Antibody Fv variants against a bacterial DUF1559 domain-containing protein

The antibody covers a patch of short strands and adjoining loops on its target, a bacterial DUF1559 domain-containing protein. This surface mixes charged side chains and histidines with small nonpolar residues and exposed backbone. All structures here are computed, and every stated effect on binding comes from a calculated assessment of the interface rather than from a measurement.

Target sequence: MGSFSDYAENKILDHLFGKGNYTPPTIYVGLSTTDPGDSGAGLSEPSGNGYARVVTTPADWNAAAGGLLDNAHAITLGPATGDWGTLTHFALFDAAGGGHLLLHGALVHPKTIESGDSARFAGGELTVTLD

Starting Fv: VH: QVQLVQSGAEVKKPGSSVKVSCKASGYTFNKYSIEWVRQAPGQGLEWMGIIYTSSGITDYNQRFKGRVTITADESTSTAYMELSSLRSEDTAVYYCARAGYLSGIYLELWGQGTLVTVSS VL: DIVMTQTPLSLSVTPGQPASISCRSSQSLVDPDGFTDLHWYLQKPGQSPQLLIYEVSNRASGVPDRFSGSGSGTDFTLKISRVEAEDVGVYYCMQKLVKEITFGQGTKLEIK

The two are predicted to dock like this:
């Protein structure tokens, strides 16, 4: 289950209370070998070896219900061209590189990704909650 | 060898519950999800739900919501499916199946099935 | 739910002859990454289902090359180039484009 970052929480609160509008960003999916934490200080993405964040569209996500939202369709990262390590968390960003951490969560199953592997998350495997 | 071995056949009365076990061997249990599928006599296959064995997170077919509970015990490498408030139309063979390691979009390995007969 | 419709529901084939089974989905099974989440299973008499073809056309480990899958979008076909006695059983198509798995009704293959 996922958790909002400090950045995203502040953006949502500011939007709700009229302190600044927050336009829905393009959501990119990434992976981390460690827990990013709400600040993102623990983020550890694979570097090189064919790793790249994957862009999504609103159609890739189900509508929220009961404070929960998950991926509607499979999301695939890879194929790797070398080892990525053991991935334990997913992370959502507003950019293909850099940008801001928006959400993070533990993977339902950690994945060790080696050359030639792809990490493929079936519908429902990337779940975020508010509250 | 890699396999899923299910508990034996059961005969149940309407209104009772049944709990079917699915013991995994030959692979690392908490790296793969387990899904449950049933087959009524002379009928096709019907998906019941999934457990992500590492986290314990579950999803269910809404048709069974409230009656089905799927659990897993990592220490024994065993998944369980419990169906409550049994009716005669719940008479079926119940299968556990394992999804793929890197891709959860198909079922690779199936248990042998467990016949549950509900009769008064 | 995504409805999966198989035709025919029953098929009787002379050994050595080809067989063809169709599966149609109520909506496209192509996901945003370009993969098509359509799979085929065989349930031999008295056995549990076994994976035959995954992602339209990829044979599962140990599946003979006389089995092939094809199709796109909503229309899919399983072909057996030369039917053998061991191919007897019920064939199911299955989708997992979404988390709620659905299967076709099954096609019973018999030897005549």
């Amino acid at each position: 289950m996922g958790s909002f970052s400090d950045y995203a929480e502040n953006k949502i609160l500011d939007h709700l209370f009229g302190k600044g509008n927050y336009t829905p960003p393009t959501i990119y999916v990434g992976l981390s070998t460690t827990d990013p934490g709400d600040s993102g200080a623990g983020l550890s993405e694979p570097s090189g070896n064919g790793y790249a964040r994957v862009v999504t569209t609103p159609a890739d996500w189900n509508a929220a219900a009961g404070g929960l939202l998950d991926n509607a369709h499979a999301i695939t990262l890879g194929p790797a061209t070398g080892d990525w390590g053991t991935l334990t968390h997913f992370a959502l960003f507003d950019a293909a590189g850099g940008g801001h951490l928006l959400l993070h969560g533990a993977l339902v199953h950690p994945k060790t990704i080696e050359s030639g592997d792809s990490a493929r998350f079936a519908g429902g495997e990337l779940t975020v909650t508010l509250d | 060898q890699v396999q899923l071995v299910q508990s034996g056949a059961e005969v149940k009365k309407p209104g009772s519950s049944v709990k079917v076990s699915c013991k995994a061997s030959g692979y690392t249990f908490n790296k793969y999800s387990i899904e449950w599928v049933r087959q009524a006599p002379g009928q096709g296959l019907e998906w019941m739900g999934i457990i992500y064995t590492s986290s314990g997170i579950t999803d269910y077919n809404q048709r069974f919501k409230g009656r089905v509970t799927i659990t897993a015990d990592e220490s024994t490498s065993t998944a369980y499916m419990e169906l409550s408030s049994l009716r005669s139309e719940d008479t079926a063979v119940y299968y556990c199946a394992r999804a793929g390691y890197l891709s959860g979009i198909y079922l690779e390995l199936w248990g042998q099935g467990t016949l549950v007969t509900v009769s008064s | 739910d995504i409805v999966m419709t198989q035709t025919p529901l029953s098929l009787s084939v002379t050994p050595g002859q080809p067989a063809s089974i169709s599966c149609r989905s109520s909506q496209s099974l192509v996901d945003p990454d370009g993969f098509t989440d359509l799979h085929w299973y065989l349930q031999k008499p008295g056995q549990s289902p076994q994976l035959l073809i995954y992602e339209v056309s990829n044979r599962a480990s140990g599946v003979p090359d006389r089995f092939s899958g094809s199709g796109s979008g909503t229309d899919f076909t399983l072909k057996i180039s030369r039917v053998e006695a061991e191919d007897v059983g019920v064939y199911y198509c299955m989708q997992k484009l979404v988390k709620e798995i659905t299967f076709g009704q099954g096609t019973k293959l018999e030897i005549k």

Antibody residues are marked HC for the heavy chain or LC for the light chain, and are numbered sequentially along each chain, not by an antibody numbering scheme. In the starting model, HC CDR3 and LC CDR1 and CDR2 gather around target Arg120, HC CDR2 lies against target Val108 and His109, and LC CDR3 reaches target Asp70 and His73. Each mutant is made from, and compared with, the working design, meaning the best-ranked sequence up to that point.

HC Y101N ranks worse than the starting design and is not kept. HC Tyr101, in CDR3, hydrogen bonds through its backbone to target Lys111 and through its side chain to the backbone of target Thr112. The mutant cannot be placed reliably on the target, so its contacts are unknown. Asparagine can form hydrogen bonds too, but it is probably too short to reach the spot that the tyrosine hydroxyl occupies.

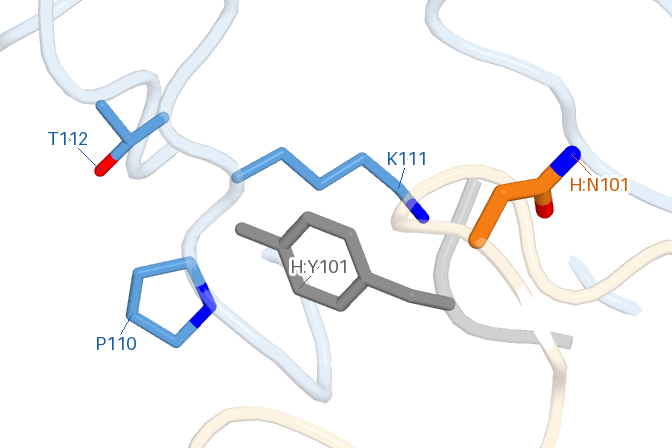
HC Y101N beside target Pro110, Lys111 and Thr112, with the old side chain in gray, the new one in orange and target residues in blue. Throughout, dashed lines are the polar contacts of just the one model drawn; the text goes by what most predictions agree on, which may be fewer bonds.

HC L102I is computed to be unfavorable, and leucine stays. HC Leu102, also in CDR3, rests against target Asp117 while its backbone hydrogen bonds with that of target Arg120. The isoleucine model is too uncertain to interpret. Since the two side chains are the same size, shape is the likely issue, with isoleucine branching closer to the main chain.

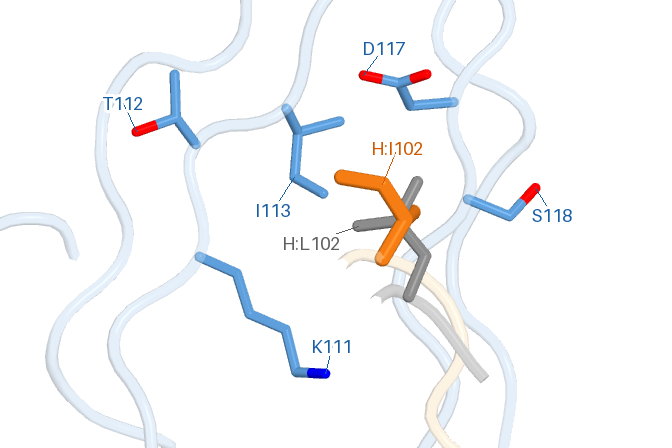
HC L102I among target Lys111, Thr112, Ile113, Asp117 and Ser118.

HC I105T is predicted to stabilize the complex and becomes the working design. The isoleucine at this CDR3 position lies against target Arg120 and Ala122. Threonine keeps the contact with the alanine and forms a hydrogen bond to the arginine. The gain plausibly comes from retaining a compact, branched side chain while offering a hydroxyl to a charged neighbor that previously faced hydrocarbon here.

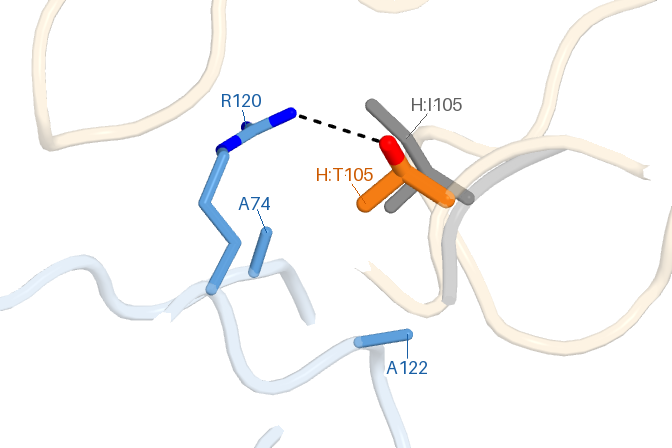
HC I105T with target Ala74, Arg120 and Ala122.

HC S103E ranks far worse and is dropped. The small HC Ser103 of CDR3 sits directly against target Arg120, and no dependable arrangement emerges for glutamate. An acid beside an arginine may look attractive, but in the starting model this arginine already pairs with LC Asp31, Asp37 and Glu55. A longer side chain with further negative charge may crowd the site and repel those groups.

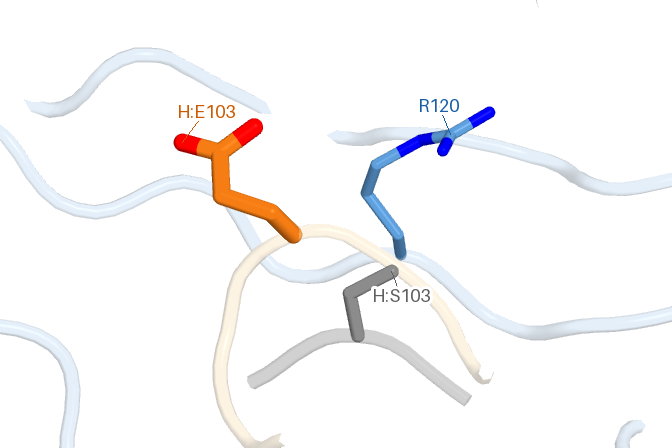
HC S103E near target Arg120, with the mutant overlaid on the working design's pose.

LC D33N leaves the ranking about unchanged, so aspartate is retained. LC Asp33, in CDR1, touches target Thr76 and hydrogen bonds to both its side chain and its backbone. Asparagine keeps the packing and the bond to the backbone, loses the bond to the side chain, and adds contact with target Val54. These small gains and losses appear to cancel.

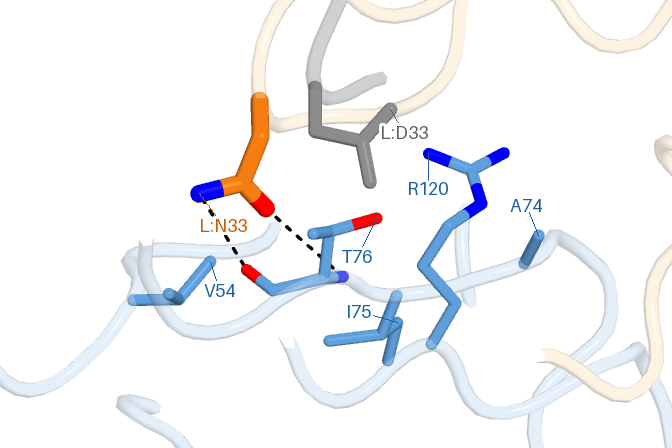
LC D33N with target Val54, Ala74, Ile75, Thr76 and Arg120.

LC V98Y is computed to be roughly neutral and is not carried forward. LC Val98, in CDR3, only grazes target Ala72 and His73, whereas tyrosine settles against both. Elsewhere, the backbone of HC Lys31 gains a hydrogen bond to target His109. HC Tyr52 leaves that histidine, bonds to the backbone of target Gly123 and meets target Gly124. Meanwhile LC Pro32 loses contact with target Asp60, and LC Leu97 with target His73. The larger ring seems to redistribute contacts without improving the overall fit.

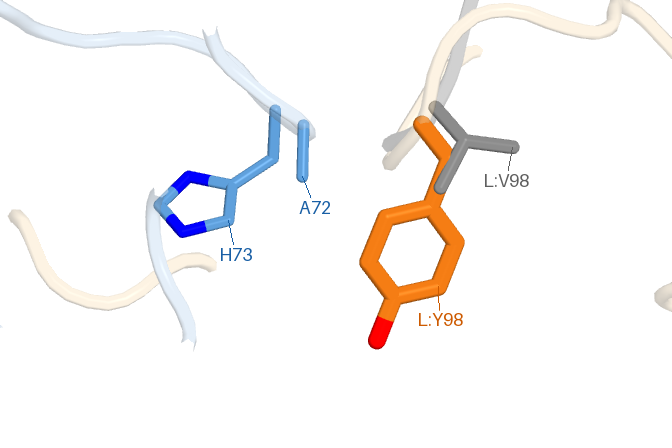
LC V98Y next to target Ala72 and His73.

HC K31Q ranks level with the working design, which keeps its lysine. HC Lys31, in CDR1, makes only glancing contact with target His109, and the same is true of glutamine. Exchanging one long polar side chain for another removes a charge but creates no new interaction, which suggests that the charge matters little here.

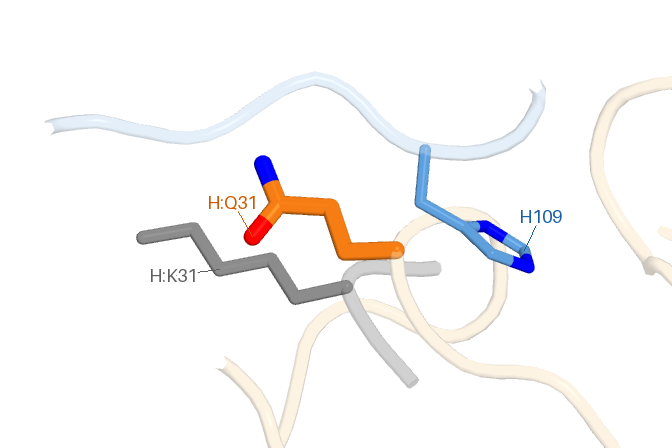
HC K31Q beside target His109.

HC L102A is predicted to destabilize the complex greatly and is discarded. Alanine removes most of the CDR3 side chain that lies against target Asp117, and the model gives no trustworthy placement for the mutant. Its main chain could in principle still bond to the backbone of target Arg120, so the lost bulk is the more likely cause.

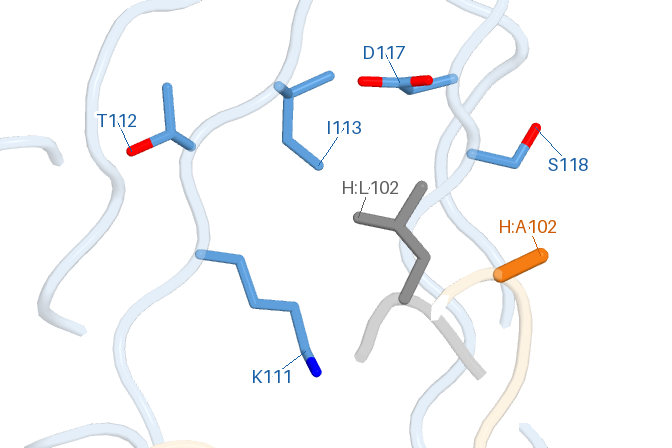
HC L102A superimposed on the working design's pose, with target Lys111, Thr112, Ile113, Asp117 and Ser118.

HC I57R is computed to be favorable and joins HC I105T in the working design. HC Ile57, in CDR2, scarcely reaches target Val108. Arginine extends to hydrogen bond with the backbone of target Gly124 and with target Thr127, against which it also packs, although HC Tyr52 loses its contact with target His109. A long side chain tipped with hydrogen bond donors apparently suits this position because it can reach polar groups that isoleucine leaves unused. No salt bridge is modelled for it.

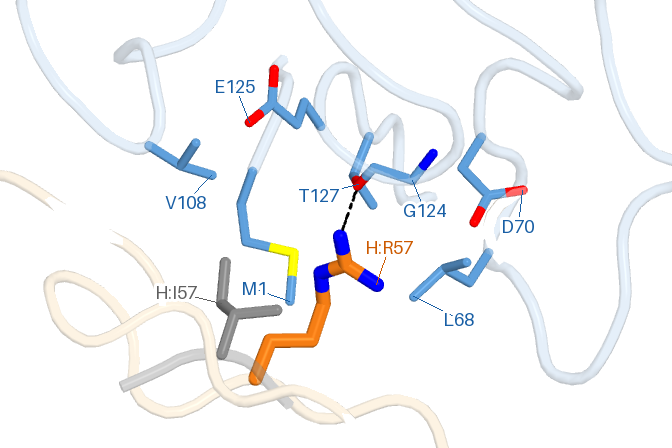
HC I57R with target Met1, Leu68, Asp70, Val108, Gly124, Glu125 and Thr127.

HC K31T makes no appreciable difference to the ranking and is left out. Where lysine only brushes target His109, threonine rests on target Pro110. New packing also appears between HC Tyr32 and target His109, HC Tyr52 and target Gly124, and HC Arg57 and target Leu68. In exchange, the backbones of HC Asn30 and Ser33 lose their hydrogen bonds to target His109, and HC Ser54 loses its bond to the backbone of target Val108. The added packing seems only to offset the lost polar contacts.

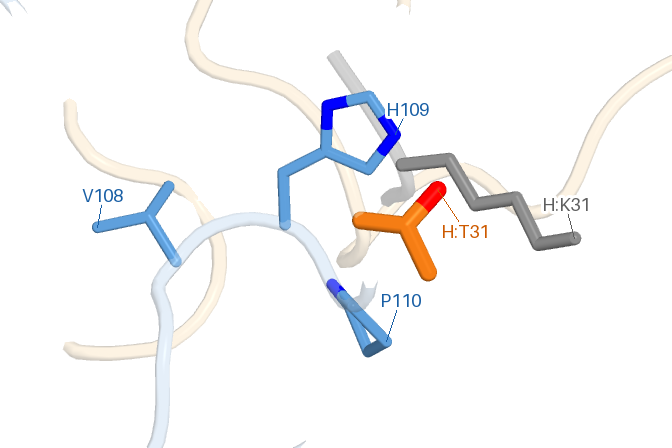
HC K31T alongside target Val108, His109 and Pro110.

LC D37W is computed to be highly unfavorable, and aspartate remains. LC Asp37, in CDR1, forms a salt bridge with target Arg120. How the tryptophan mutant would sit on the target is unresolved. The mutation both removes a charge partner of the arginine and puts a bulky ring into its closely occupied surroundings, and either could account for the loss.

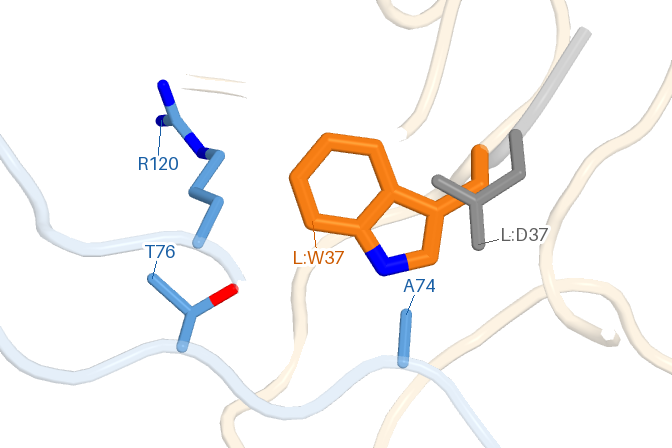
LC D37W with target Ala74, Thr76 and Arg120.

HC G104K ranks far below the working design and is set aside. HC Gly104, in CDR3, makes a main-chain hydrogen bond with the backbone of target Arg120. The lysine mutant yields no reliable binding geometry. Having no side chain probably lets glycine bring the loop close to the target strand, or adopt a bend that lysine would resist.

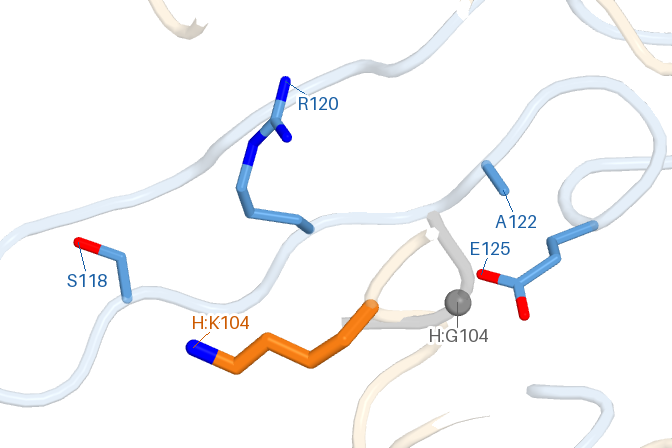
HC G104K laid over the working design's pose, with target Ser118, Arg120, Ala122 and Glu125.

HC Y101S is predicted to be strongly destabilizing, so tyrosine is kept. In the current working design, HC Tyr101 packs against target Lys111 in addition to its hydrogen bonds with that residue and the backbone of target Thr112. Contacts cannot be assigned with confidence for serine, which has a hydroxyl but neither the reach nor the broad face of the ring. Together with HC Y101N, this suggests that a small polar group cannot stand in for tyrosine.

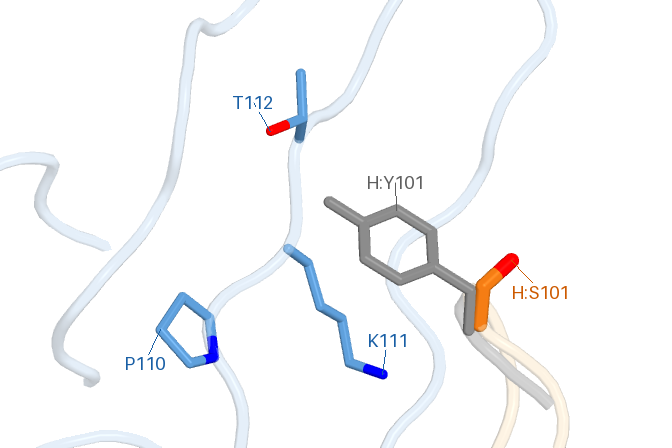
HC Y101S near target Pro110, Lys111 and Thr112.

HC S54L ranks better, and the working design now carries HC S54L/I57R/I105T. HC Ser54, in CDR2, hydrogen bonds to the backbone of target Val108. Leucine gives up that bond and lies against target Val108 and Pro110. Both are nonpolar, and covering them is plausibly worth more than a hydrogen bond that water could also supply.

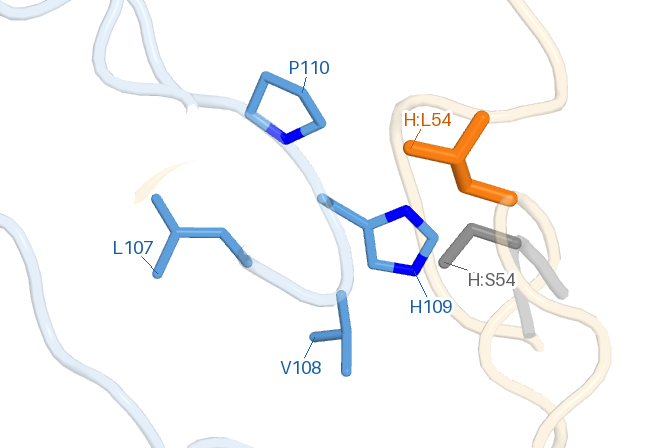
HC S54L with target Leu107, Val108, His109 and Pro110.

HC L102F is computed to be very unfavorable and is not adopted. Leucine's packing on target Asp117 and its backbone bond to target Arg120 cannot be compared with the mutant's contacts, because the new model is unreliable. Phenylalanine is also hydrophobic, but its larger, rigid ring may not fit. With isoleucine and alanine also ranking lower, the position appears to select for leucine's particular size and shape.

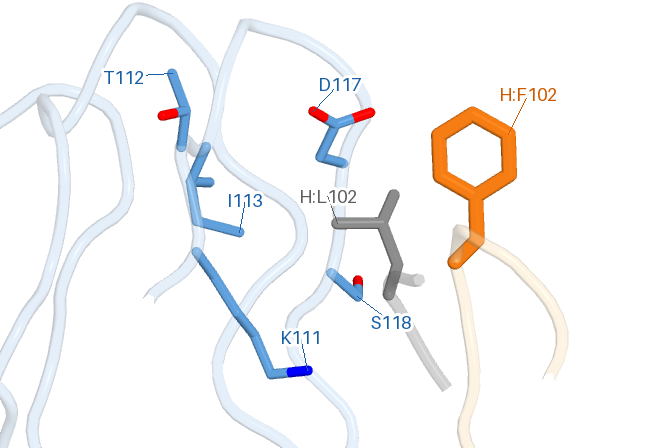
HC L102F overlaid on the working design's pose, among target Lys111, Thr112, Ile113, Asp117 and Ser118.

HC L102A, now made in the working design that includes HC S54L/I57R, again ranks far worse and is rejected. This time the model can be interpreted. Alanine preserves the backbone hydrogen bond with target Arg120 but loses the contact with target Asp117. That supports the inference that the leucine side chain contributes in its own right, and that the main-chain bond cannot make up for its absence.

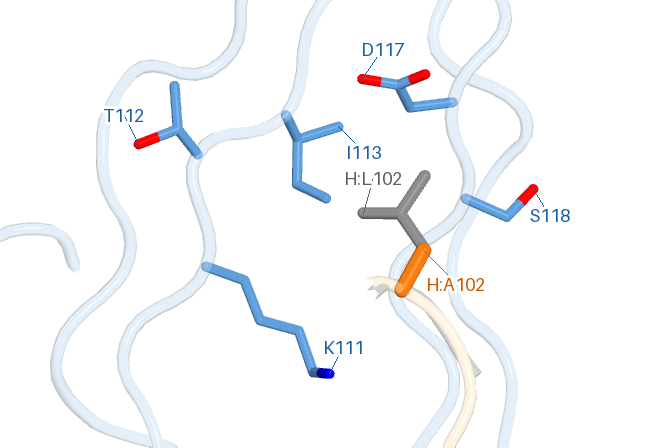
HC L102A with target Lys111, Thr112, Ile113, Asp117 and Ser118.

LC D31V is predicted to stabilize the complex and enters the working design. LC Asp31, in CDR1, forms a salt bridge with target Arg120, while valine instead nestles against target His73 and Ala74. LC Asp33 gains contact with target Ala74 but loses its bond to the backbone of target Thr76. Contacts also lapse between LC Pro32 and target Asp60 and between LC Leu97 and target His73. The arginine still has other acidic partners, so this salt bridge may be dispensable and nonpolar packing a better use of the position.

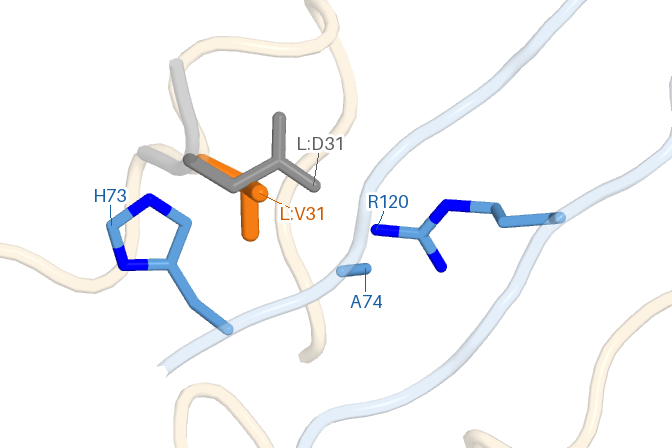
LC D31V beside target His73, Ala74 and Arg120.

The best design of the series combines HC S54L/I57R/I105T with LC D31V. It ranks far better than the starting design, and its interface is predicted with confidence.

Final Fv: VH: QVQLVQSGAEVKKPGSSVKVSCKASGYTFNKYSIEWVRQAPGQGLEWMGIIYTLSGRTDYNQRFKGRVTITADESTSTAYMELSSLRSEDTAVYYCARAGYLSGTYLELWGQGTLVTVSS VL: DIVMTQTPLSLSVTPGQPASISCRSSQSLVVPDGFTDLHWYLQKPGQSPQLLIYEVSNRASGVPDRFSGSGSGTDFTLKISRVEAEDVGVYYCMQKLVKEITFGQGTKLEIK

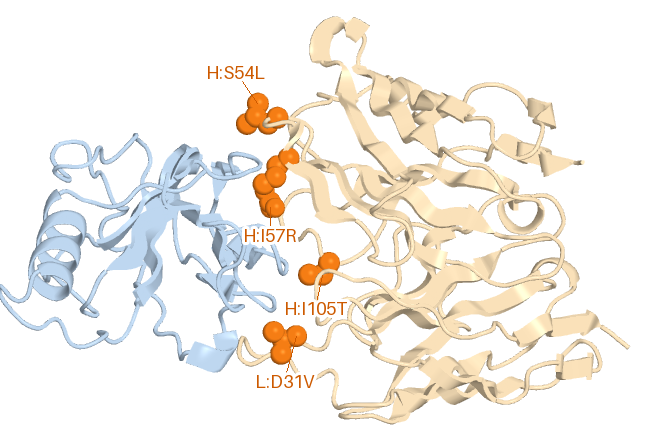
The whole final complex, with the target in pale blue, the antibody in pale orange and the side chains that differ from the start as orange spheres.

The predictions favor a binder built around target Arg120. In the final model, LC Asp33, Asp37 and Glu55 form salt bridges with it, LC Phe35 and HC Ser103 lie against it, and the small hydroxyl side chain of HC Thr105 hydrogen bonds to it. The acids are not equally important: asparagine is tolerated at LC 33, at least while LC Asp31 is present, and LC 31 does better as a valine facing target His73 and Ala74. HC CDR3 appears to need tyrosine at 101 to reach target Lys111 and Thr112, leucine at 102 against target Asp117, and small residues at 103 and 104.

Away from that center, the predictions favor a nonpolar side chain at HC 54 over target Val108 and Pro110, and a long hydrogen bond donor at HC 57 for target Gly124 and Thr127. HC 31 and LC 98 are indifferent to the mutations tried. The changes to avoid, by these calculations, are shortening HC Tyr101, altering the size or branching of HC Leu102, putting long charged side chains at HC 103 or 104, and replacing LC Asp37 with a bulky aromatic.